A lone histidine sits among leucines, phenylalanines and a few polar neighbours at a site on an antibiotic biosynthesis monooxygenase from Spirosomataceae. That protein, possibly just one domain of it, was the target for a 125-residue nanobody, which a script altered one candidate at a time. Every structure and outcome here was computed, and none was measured in an assay.

Target sequence: MITLIATITAKKDAVEAVKAALLNLVKHTIEEPGNIQYVLHQEIENPNIFRFYEQFKDQAAFEYHGQQPYIKAMASNAHLMEKPTVLTFLDLV

Starting nanobody: QVQLQESGGGLVQAGGSLRLSCAASGGRFFLTLMGWFRQAPGKEREFVAASEWYFGQTYYADSVRGRFTISRDNAKNTVYLEMNSLKPEDTAVYYCAAQRSPKDNFGEEKAWDFWGQGTQVTVSS

Predicted starting complex, target first:
Amino acid sequence: MITLIATITAKKDAVEAVKAALLNLVKHTIEEPGNIQYVLHQEIENPNIFRFYEQFKDQAAFEYHGQQPYIKAMASNAHLMEKPTVLTFLDLV
Amino acid sequence: QVQLQESGGGLVQAGGSLRLSCAASGGRFFLTLMGWFRQAPGKEREFVAASEWYFGQTYYADSVRGRFTISRDNAKNTVYLEMNSLKPEDTAVYYCAAQRSPKDNFGEEKAWDFWGQGTQVTVSS
């Protein structure tokens, strides 16, 4: 099982555009056979910061997710982002 | 430990093209940013290009925008730099670099956790 937090930092003038794009990823990702969790959060004090809690069945499911058209389409949103997306992989304790 | 190995450097005439590759091995796979720096003789190492893992977003130094293209094959843990319309001022040692965790300014050398040994690119006039 692959578990991670993805942190997305939008430019302060692009918060609503980024939120809409990320909600579209939720819509598609939850339909993936190998997705277990894909939950989007927005920071209360820093609303330009979004965090995904993501779980996939295995490495192959996570790689499949990364190859989807809706993920690849996010490349066109680079101008809306303040920083590169950070992936933090987690183990259950 | 993460190890980065560059390849594809060489000698080329001005206006020519080269393709650099950098393969990452070792460690756990969570390199969020991979990219290229270059260093000409007597100059500081400078940022060239980067590609982030998740959304495949790309970043370029102004001096190479439109001429160089960075791409990434996540299945192979490999980043590529397609260099077109090469100029003598592109002559440098090109270093692959990787970032495990993002830093505030990835244009700076200090923001990068792992480095390759470099590959020489020489552009003759």
């Amino acid at each position: 099982m692959i578990t991670l937090i993805a942190t997305i930092t939008a430019k302060k003038d692009a918060v609503e555009a980024v939120k809409a794009a990320l909600l579209n990823l939720v819509k598609h990702t939850i339909e993936e056979p190998g997705n277990i969790q894909y939950v989007l959060h927005q920071e209360i004090e820093n609303p330009n910061i979004f965090r995904f809690y993501e779980q996939f069945k295995d490495q192959a499911a996570f790689e499949y997710h990364g190859q989807q058209p809706y993920i690849k389409a996010m490349a066109s949103n680079a101008h809306l982002m303040e920083k590169p997306t950070v992936l933090t992989f987690l183990d259950l304790v | 430990q993460v190890q980065l190995q560059e390849s594809g450097g060489g000698l080329v005439q001005a206006g020519g093209s080269l393709r650099l590759s950098c393969a990452a091995s070792g460690g756990r796979f969570f390199l969020t940013l991979m990219g290229w720096f270059r260093q000409a003789p007597g100059k500081e190492r400078e940022f060239v290009a980067a590609s982030e893992w998740y959304f495949g977003q790309t970043y370029y130094a102004d001096s190479v925008r439109g001429r160089f293209t960075i791409s990434r094959d996540n299945a192979k843990n490999t980043v590529y730099l397609e260099m077109n319309s090469l100029k003598p001022e592109d002559t440098a040692v090109y270093y692959c670099a990787a970032q495990r965790s993002p830093k505030d300014n990835f244009g700076e050398e200090k923001a990068w956790d792992f480095w390759g040994q470099g590959t020489q690119v020489t552009v003759s006039s």

Numbering runs sequentially along each chain, without an antibody scheme. Substitutions always refer to the nanobody, and each candidate was built from and compared with the working design, the best one up to that point.

## Candidate 1

T32->Y/Y54->M/F106->R changed all three binding loops. T32 in CDR1 had rested on target L87, and F106 in CDR3 on target P84. Y54 in CDR2 had hydrogen-bonded to target Y38, E54 and H65.

The predicted complex formed far less readily, and the starting design stayed. No reliable pose emerged. Methionine cannot reproduce tyrosine's hydrogen bonds, though any of the substitutions could have contributed.

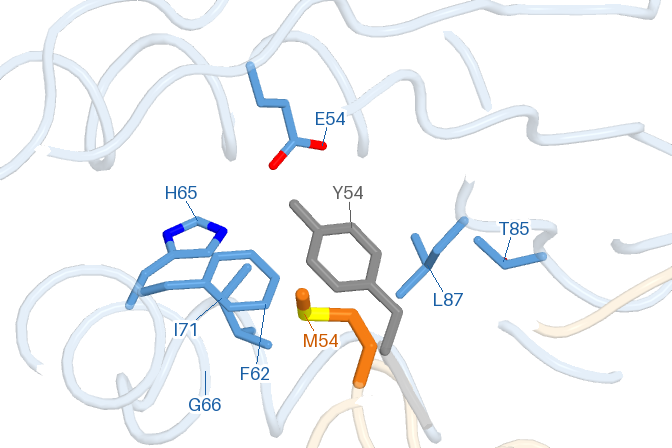
Y54->M near target E54, F62 and H65, with the old side chain gray, the new one orange and target residues blue. Each close-up shows one of several predicted models, with close polar atoms joined by dashes; the text counts only contacts that most of the models share.

## Candidate 2

F106->W enlarged the ring lying against target P84.

Per the model, binding moved upward, and this became the working design. W106 kept the proline contact, and the nanobody's P102 joined it there. Aromatic faces stack well on proline, so the broader indole plausibly covered it better.

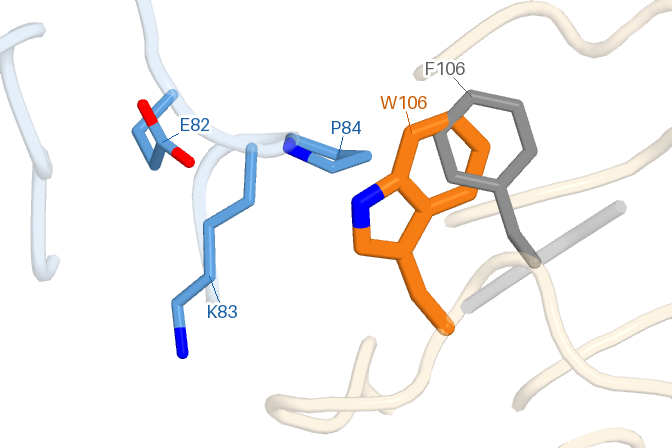
F106->W beside target E82, K83 and P84.

## Candidate 3

Y54->F/S101->R/P102->T removed Y54's hydrogen-bonding hydroxyl and altered CDR3, where S101 had bonded to the backbone of target L87 and P102 had leaned on target P84 and V86.

The trio made predicted binding much weaker and was dropped. With no dependable pose, the lost hydroxyl, bulky arginine and missing proline rigidity all remained suspects.

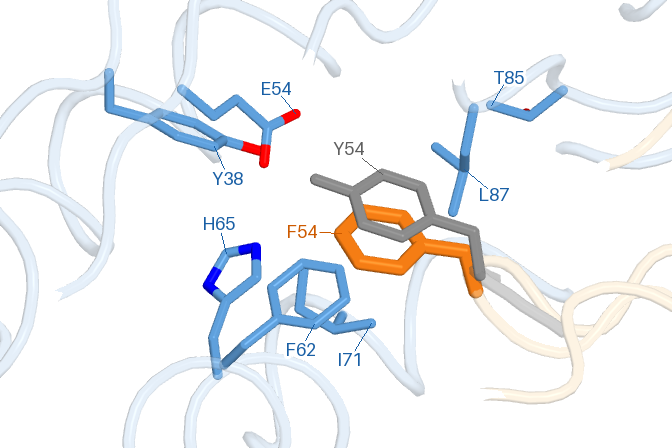
Y54->F near target Y38, E54 and H65.

## Candidate 4

S101->V replaced the serine bonded to target L87's backbone.

This binder was a weaker predicted hit than the working design and was set aside. Valine only grazed target V86 and L87. Although the nanobody's F55 picked up target L22, that apparently did not repay the lost hydrogen bond.

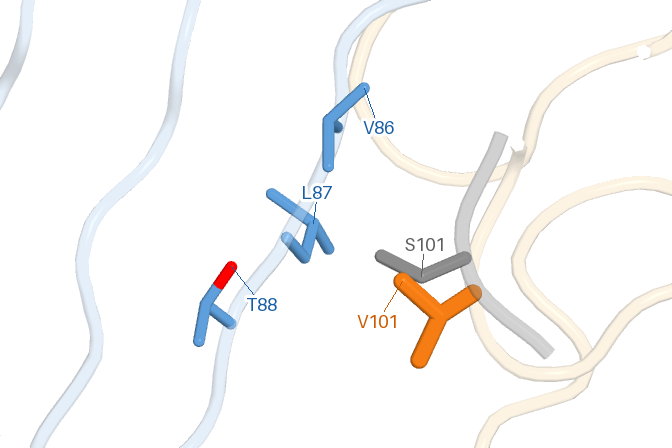
S101->V beside target V86, L87 and T88.

## Candidate 5

E52->Y put a large ring at a CDR2 position that had only brushed target P84 and T85.

The variant was expected to bind far less tightly and was discarded. It found no convincing pose. Perhaps tyrosine lacked room, since a lightly contacting residue need not have empty space around it.

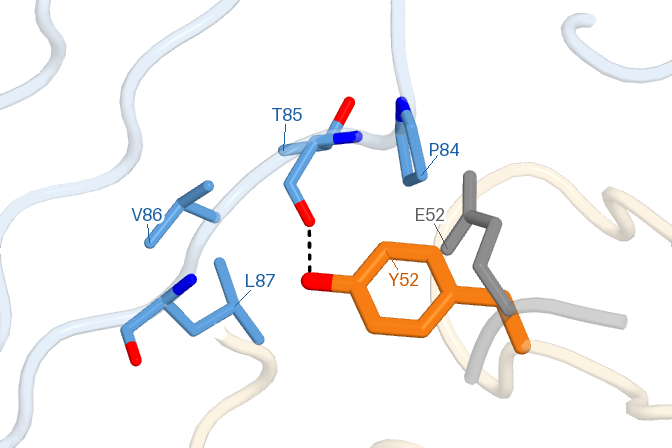
E52->Y near target P84, T85, V86 and L87.

## Candidate 6

F30->Y/F55->M/P102->I altered three hydrophobic contacts. F30 had touched target Q59, F62 and F89; F55 had nestled against target L25, I71 and M74; and P102 had met target P84 and V86.

By prediction, the variant probably bound much less strongly, so the working design stood. The model could not place it confidently, leaving no contacts to explain the drop.

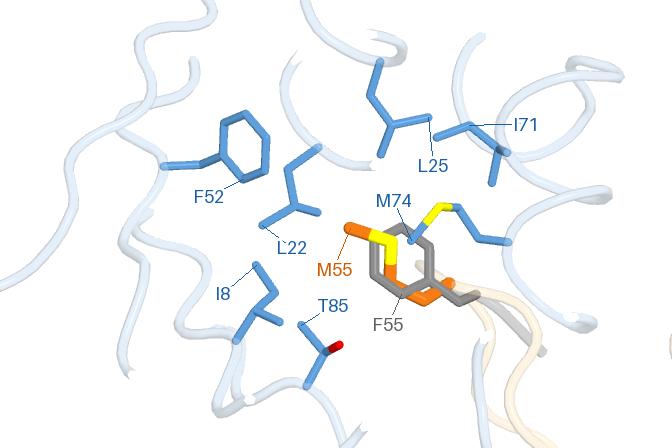
F55->M among target L25, I71 and M74.

## Candidate 7

S101->M swapped the serine bonded to target L87 for a long, flexible side chain.

The modelled complex formed less readily, and the change was not kept. Methionine reached target T88, but that packing seemed a poor trade for the bond to the backbone.

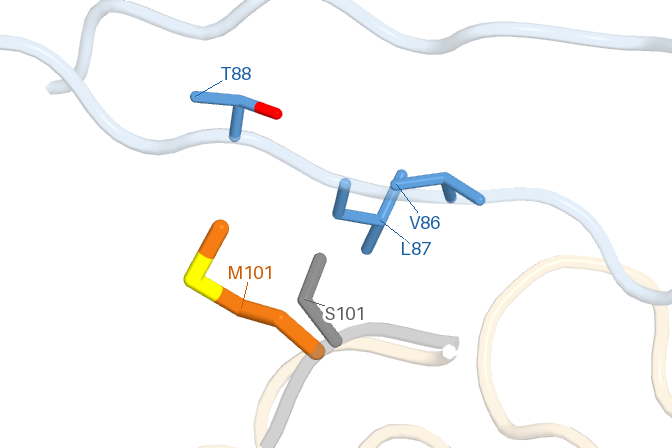
S101->M beside target V86, L87 and T88.

## Candidate 8

S101->Y placed the hydroxyl, which had bonded to target L87, at the end of a ring.

Computed binding moved downward, and serine stayed. Tyrosine lay against L87 without the hydrogen bond, its hydroxyl presumably too far out. Valine, methionine and tyrosine had all given up that bond, suggesting a shared cause.

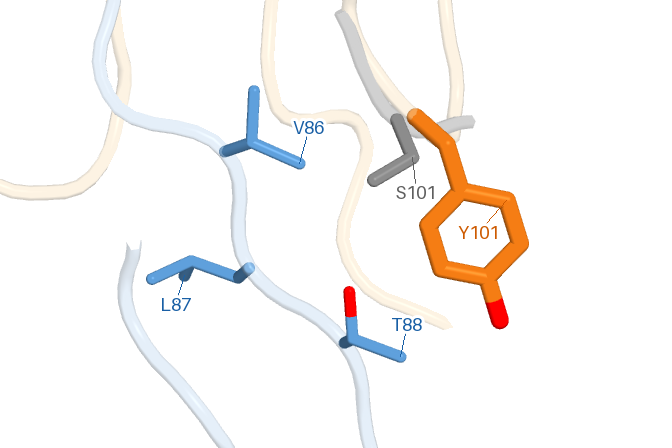
S101->Y beside target V86, L87 and T88.

## Candidate 9

F55->L/Y59->K/K103->R replaced the ring against target L25, I71 and M74, the tyrosine on target P84, and a lysine with no lasting target contact.

These substitutions made predicted binding weaker and were abandoned. The pose shifted: L55 met target L25 and F52 and formed a backbone hydrogen bond with T85, while K59 and R103 only skimmed the surface. Despite other new contacts, the nanobody's L33 left target P84 and its Q57 lost a bond to M74's backbone. Removing the rings may have unseated the loops.

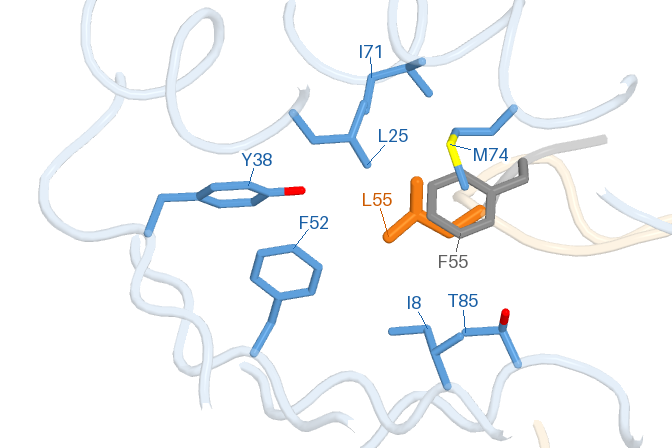
F55->L among target L25, F52, I71, M74 and T85.

## Candidate 10

L33->Q/Y54->K/S101->Q changed the leucine on target P84, the tyrosine bonded to target Y38, E54 and H65, and the serine bonded to target L87.

The binder was a far weaker predicted hit, without a trustworthy pose, and went no further. Lysine might in principle pair with target E54, but burying a charge among hydrophobic residues is costly. The other substitutions could also have mattered.

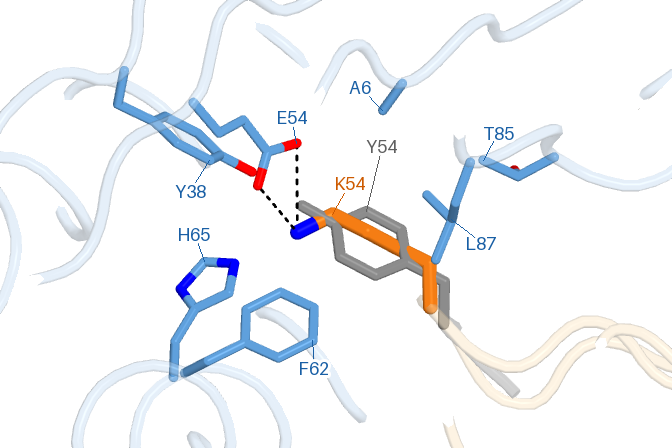
Y54->K near target Y38, E54, F62 and H65.

## Candidate 11

T32->Q/E52->D/T58->G lengthened the residue resting on target L87 and shortened two peripheral ones. E52 had grazed target P84 and T85, and T58 had grazed target A78.

The variant was expected to bind much more tightly and became the working design. Q32 both packed against L87 and hydrogen-bonded to its backbone, while S101's bond there disappeared. D52 and G58 remained marginal contacts. Elsewhere, F30 traded target F62 for L87, Q57 reached target M81, and Y59 bonded to target K83's backbone. Glutamine's reach offered an appealing explanation, but no substitution was tested alone.

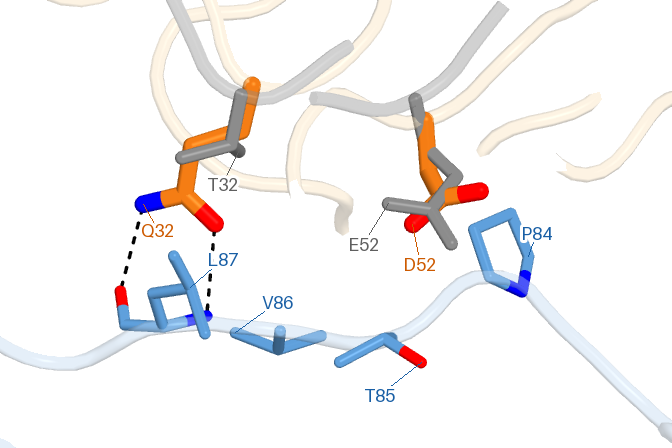
T32->Q/E52->D beside target P84, T85, V86 and L87.

## Candidate 12

Y54->W enlarged the residue that bonded to target Y38, E54 and H65 and lay against T85 and L87.

According to the model, the variant probably bound far less strongly, and tyrosine was retained. Tryptophan touched target F62, H65, G66, I71 and L87 but made none of the hydrogen bonds. The new F30 and Q57 packing contacts vanished too. Bulk apparently could not replace a well-placed hydroxyl.

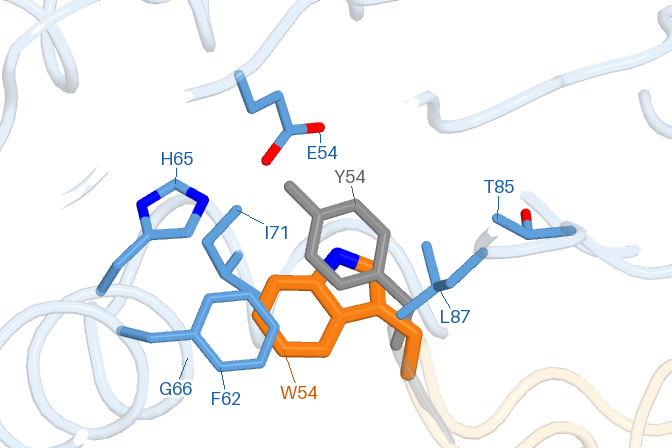
Y54->W among target F62, H65, G66, I71 and L87.

## Candidate 13

F30->I/W53->Y/S101->V trimmed the aromatic on target L87 and F89 and the one on target F62. It also replaced a serine that by now only brushed target V86 and L87.

The predicted complex formed more readily, and all three substitutions were carried forward. I30 kept F89, Y53 touched both F62 and L87, V101 grazed V86, and Y54 gained target A6. Valine had hurt in candidate 4, but here the serine had no bond to L87 left to lose, which may have made it tolerable. Credit could not be divided among the three.

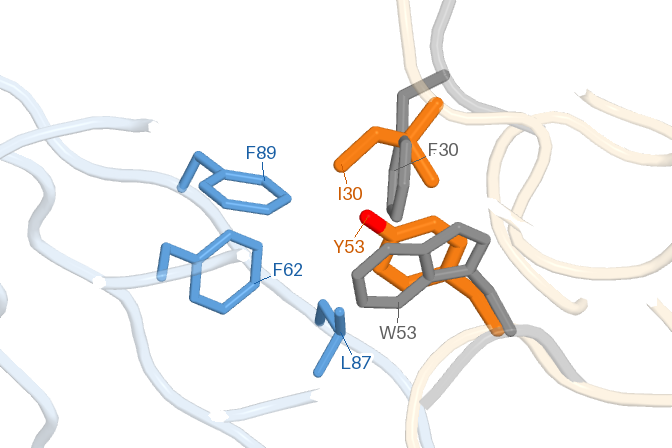
W53->Y/F30->I beside target F62, L87 and F89.

## Candidate 14

D52->N/Y54->F/G58->H removed the hydroxyl bonded to target Y38, E54 and H65. It also changed D52, lightly touching target P84 and T85, and G58, lightly touching target A78.

Modelled binding moved downward, and the working design stayed. N52 bonded to target T85's backbone, and H58 found no stable partner. F54 lay against target F62, G66 and L87 without hydrogen bonds, while Q57 lost its bond to target M74. The missing hydroxyl was a likely contributor, though it was not isolated.

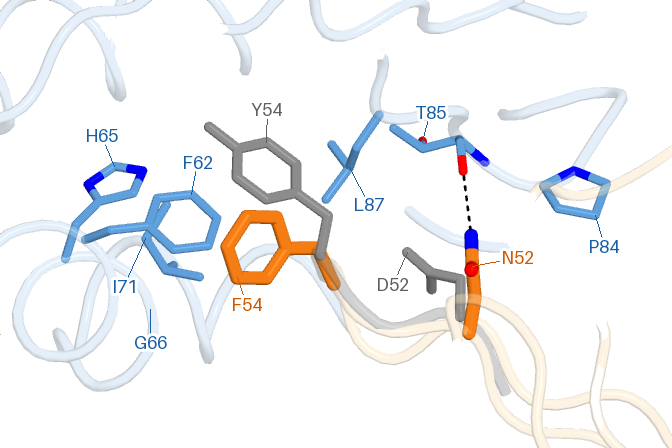
Y54->F/D52->N near target F62, G66, T85 and L87.

## Candidate 15

I30->V shortened the side chain touching target F89 by one carbon.

It made predicted binding essentially no different, so isoleucine stayed. Valine still reached F89, and Y59 picked up target M81. Either branched side chain seemed sufficient here.

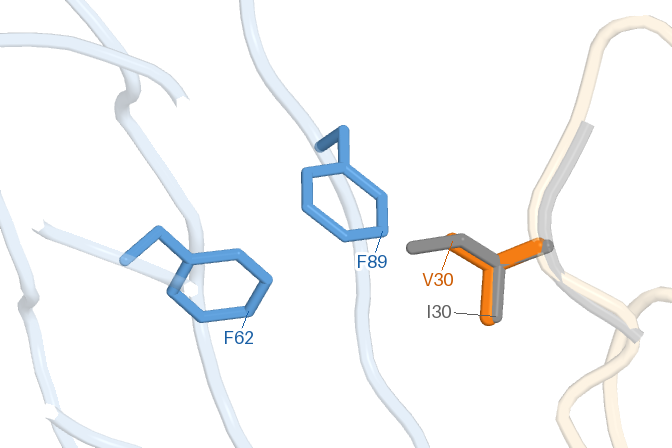
I30->V beside target F62 and F89.

## Candidate 16

Y54->L put an aliphatic side chain where tyrosine had bonded to target Y38, E54 and H65 and reached A6.

This binder was a weaker predicted hit and was not adopted. Leucine kept only target T85 and L87. D52 gained hydrogen bonds to T85, perhaps softening the loss of the polar network, while Q57 stopped packing against target M74.

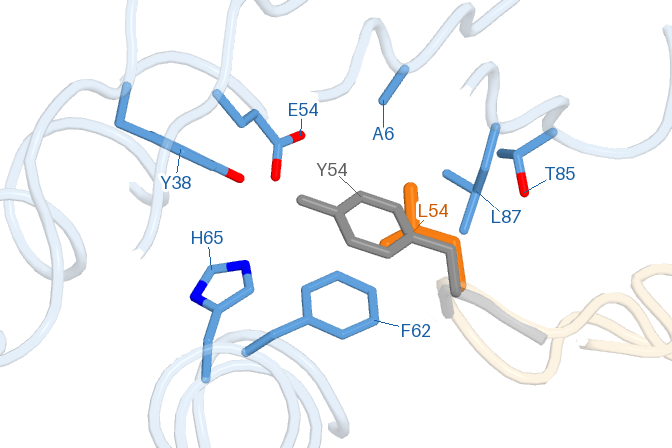
Y54->L near target Y38, E54, H65, T85 and L87.

## What the target wanted

Candidate 13 was the best overall, with a confidently modelled interface and far stronger predicted binding than the start. It carried F30->I/T32->Q/E52->D/W53->Y/T58->G/S101->V/F106->W.

Final nanobody: QVQLQESGGGLVQAGGSLRLSCAASGGRFILQLMGWFRQAPGKEREFVAASDYYFGQGYYADSVRGRFTISRDNAKNTVYLEMNSLKPEDTAVYYCAAQRVPKDNWGEEKAWDFWGQGTQVTVSS

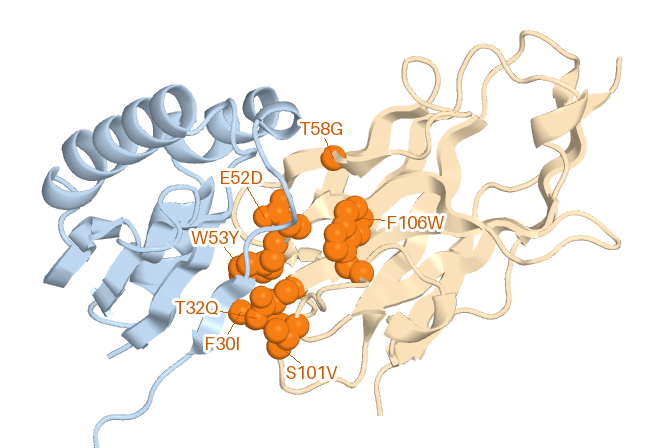
The final complex, with the target pale blue, the nanobody pale orange and side chains that differ from the start shown as orange spheres.

Above all, the predictions favored tyrosine at nanobody position 54, its ring packed in the site and its hydroxyl meeting target Y38, E54 and H65. They also favored a hydrogen bond to target L87's backbone, supplied first by S101 and later by Q32.

Around these, the preferred design covered target P84 with L33, Y59, P102 and W106, where tryptophan beat phenylalanine. F55 filled the hydrophobic patch of target I8, L25, I71 and M74, although it was never changed alone. Y53 met target F62 and L87, and isoleucine or valine at position 30 served for target F89. At the edges, Q57 bonded to target M74's backbone and D104 formed a salt bridge with target K83, neither having been varied.

The predictions argued against replacing Y54, putting a bulky ring at nanobody position 52, or giving up the bond to target L87 for packing alone.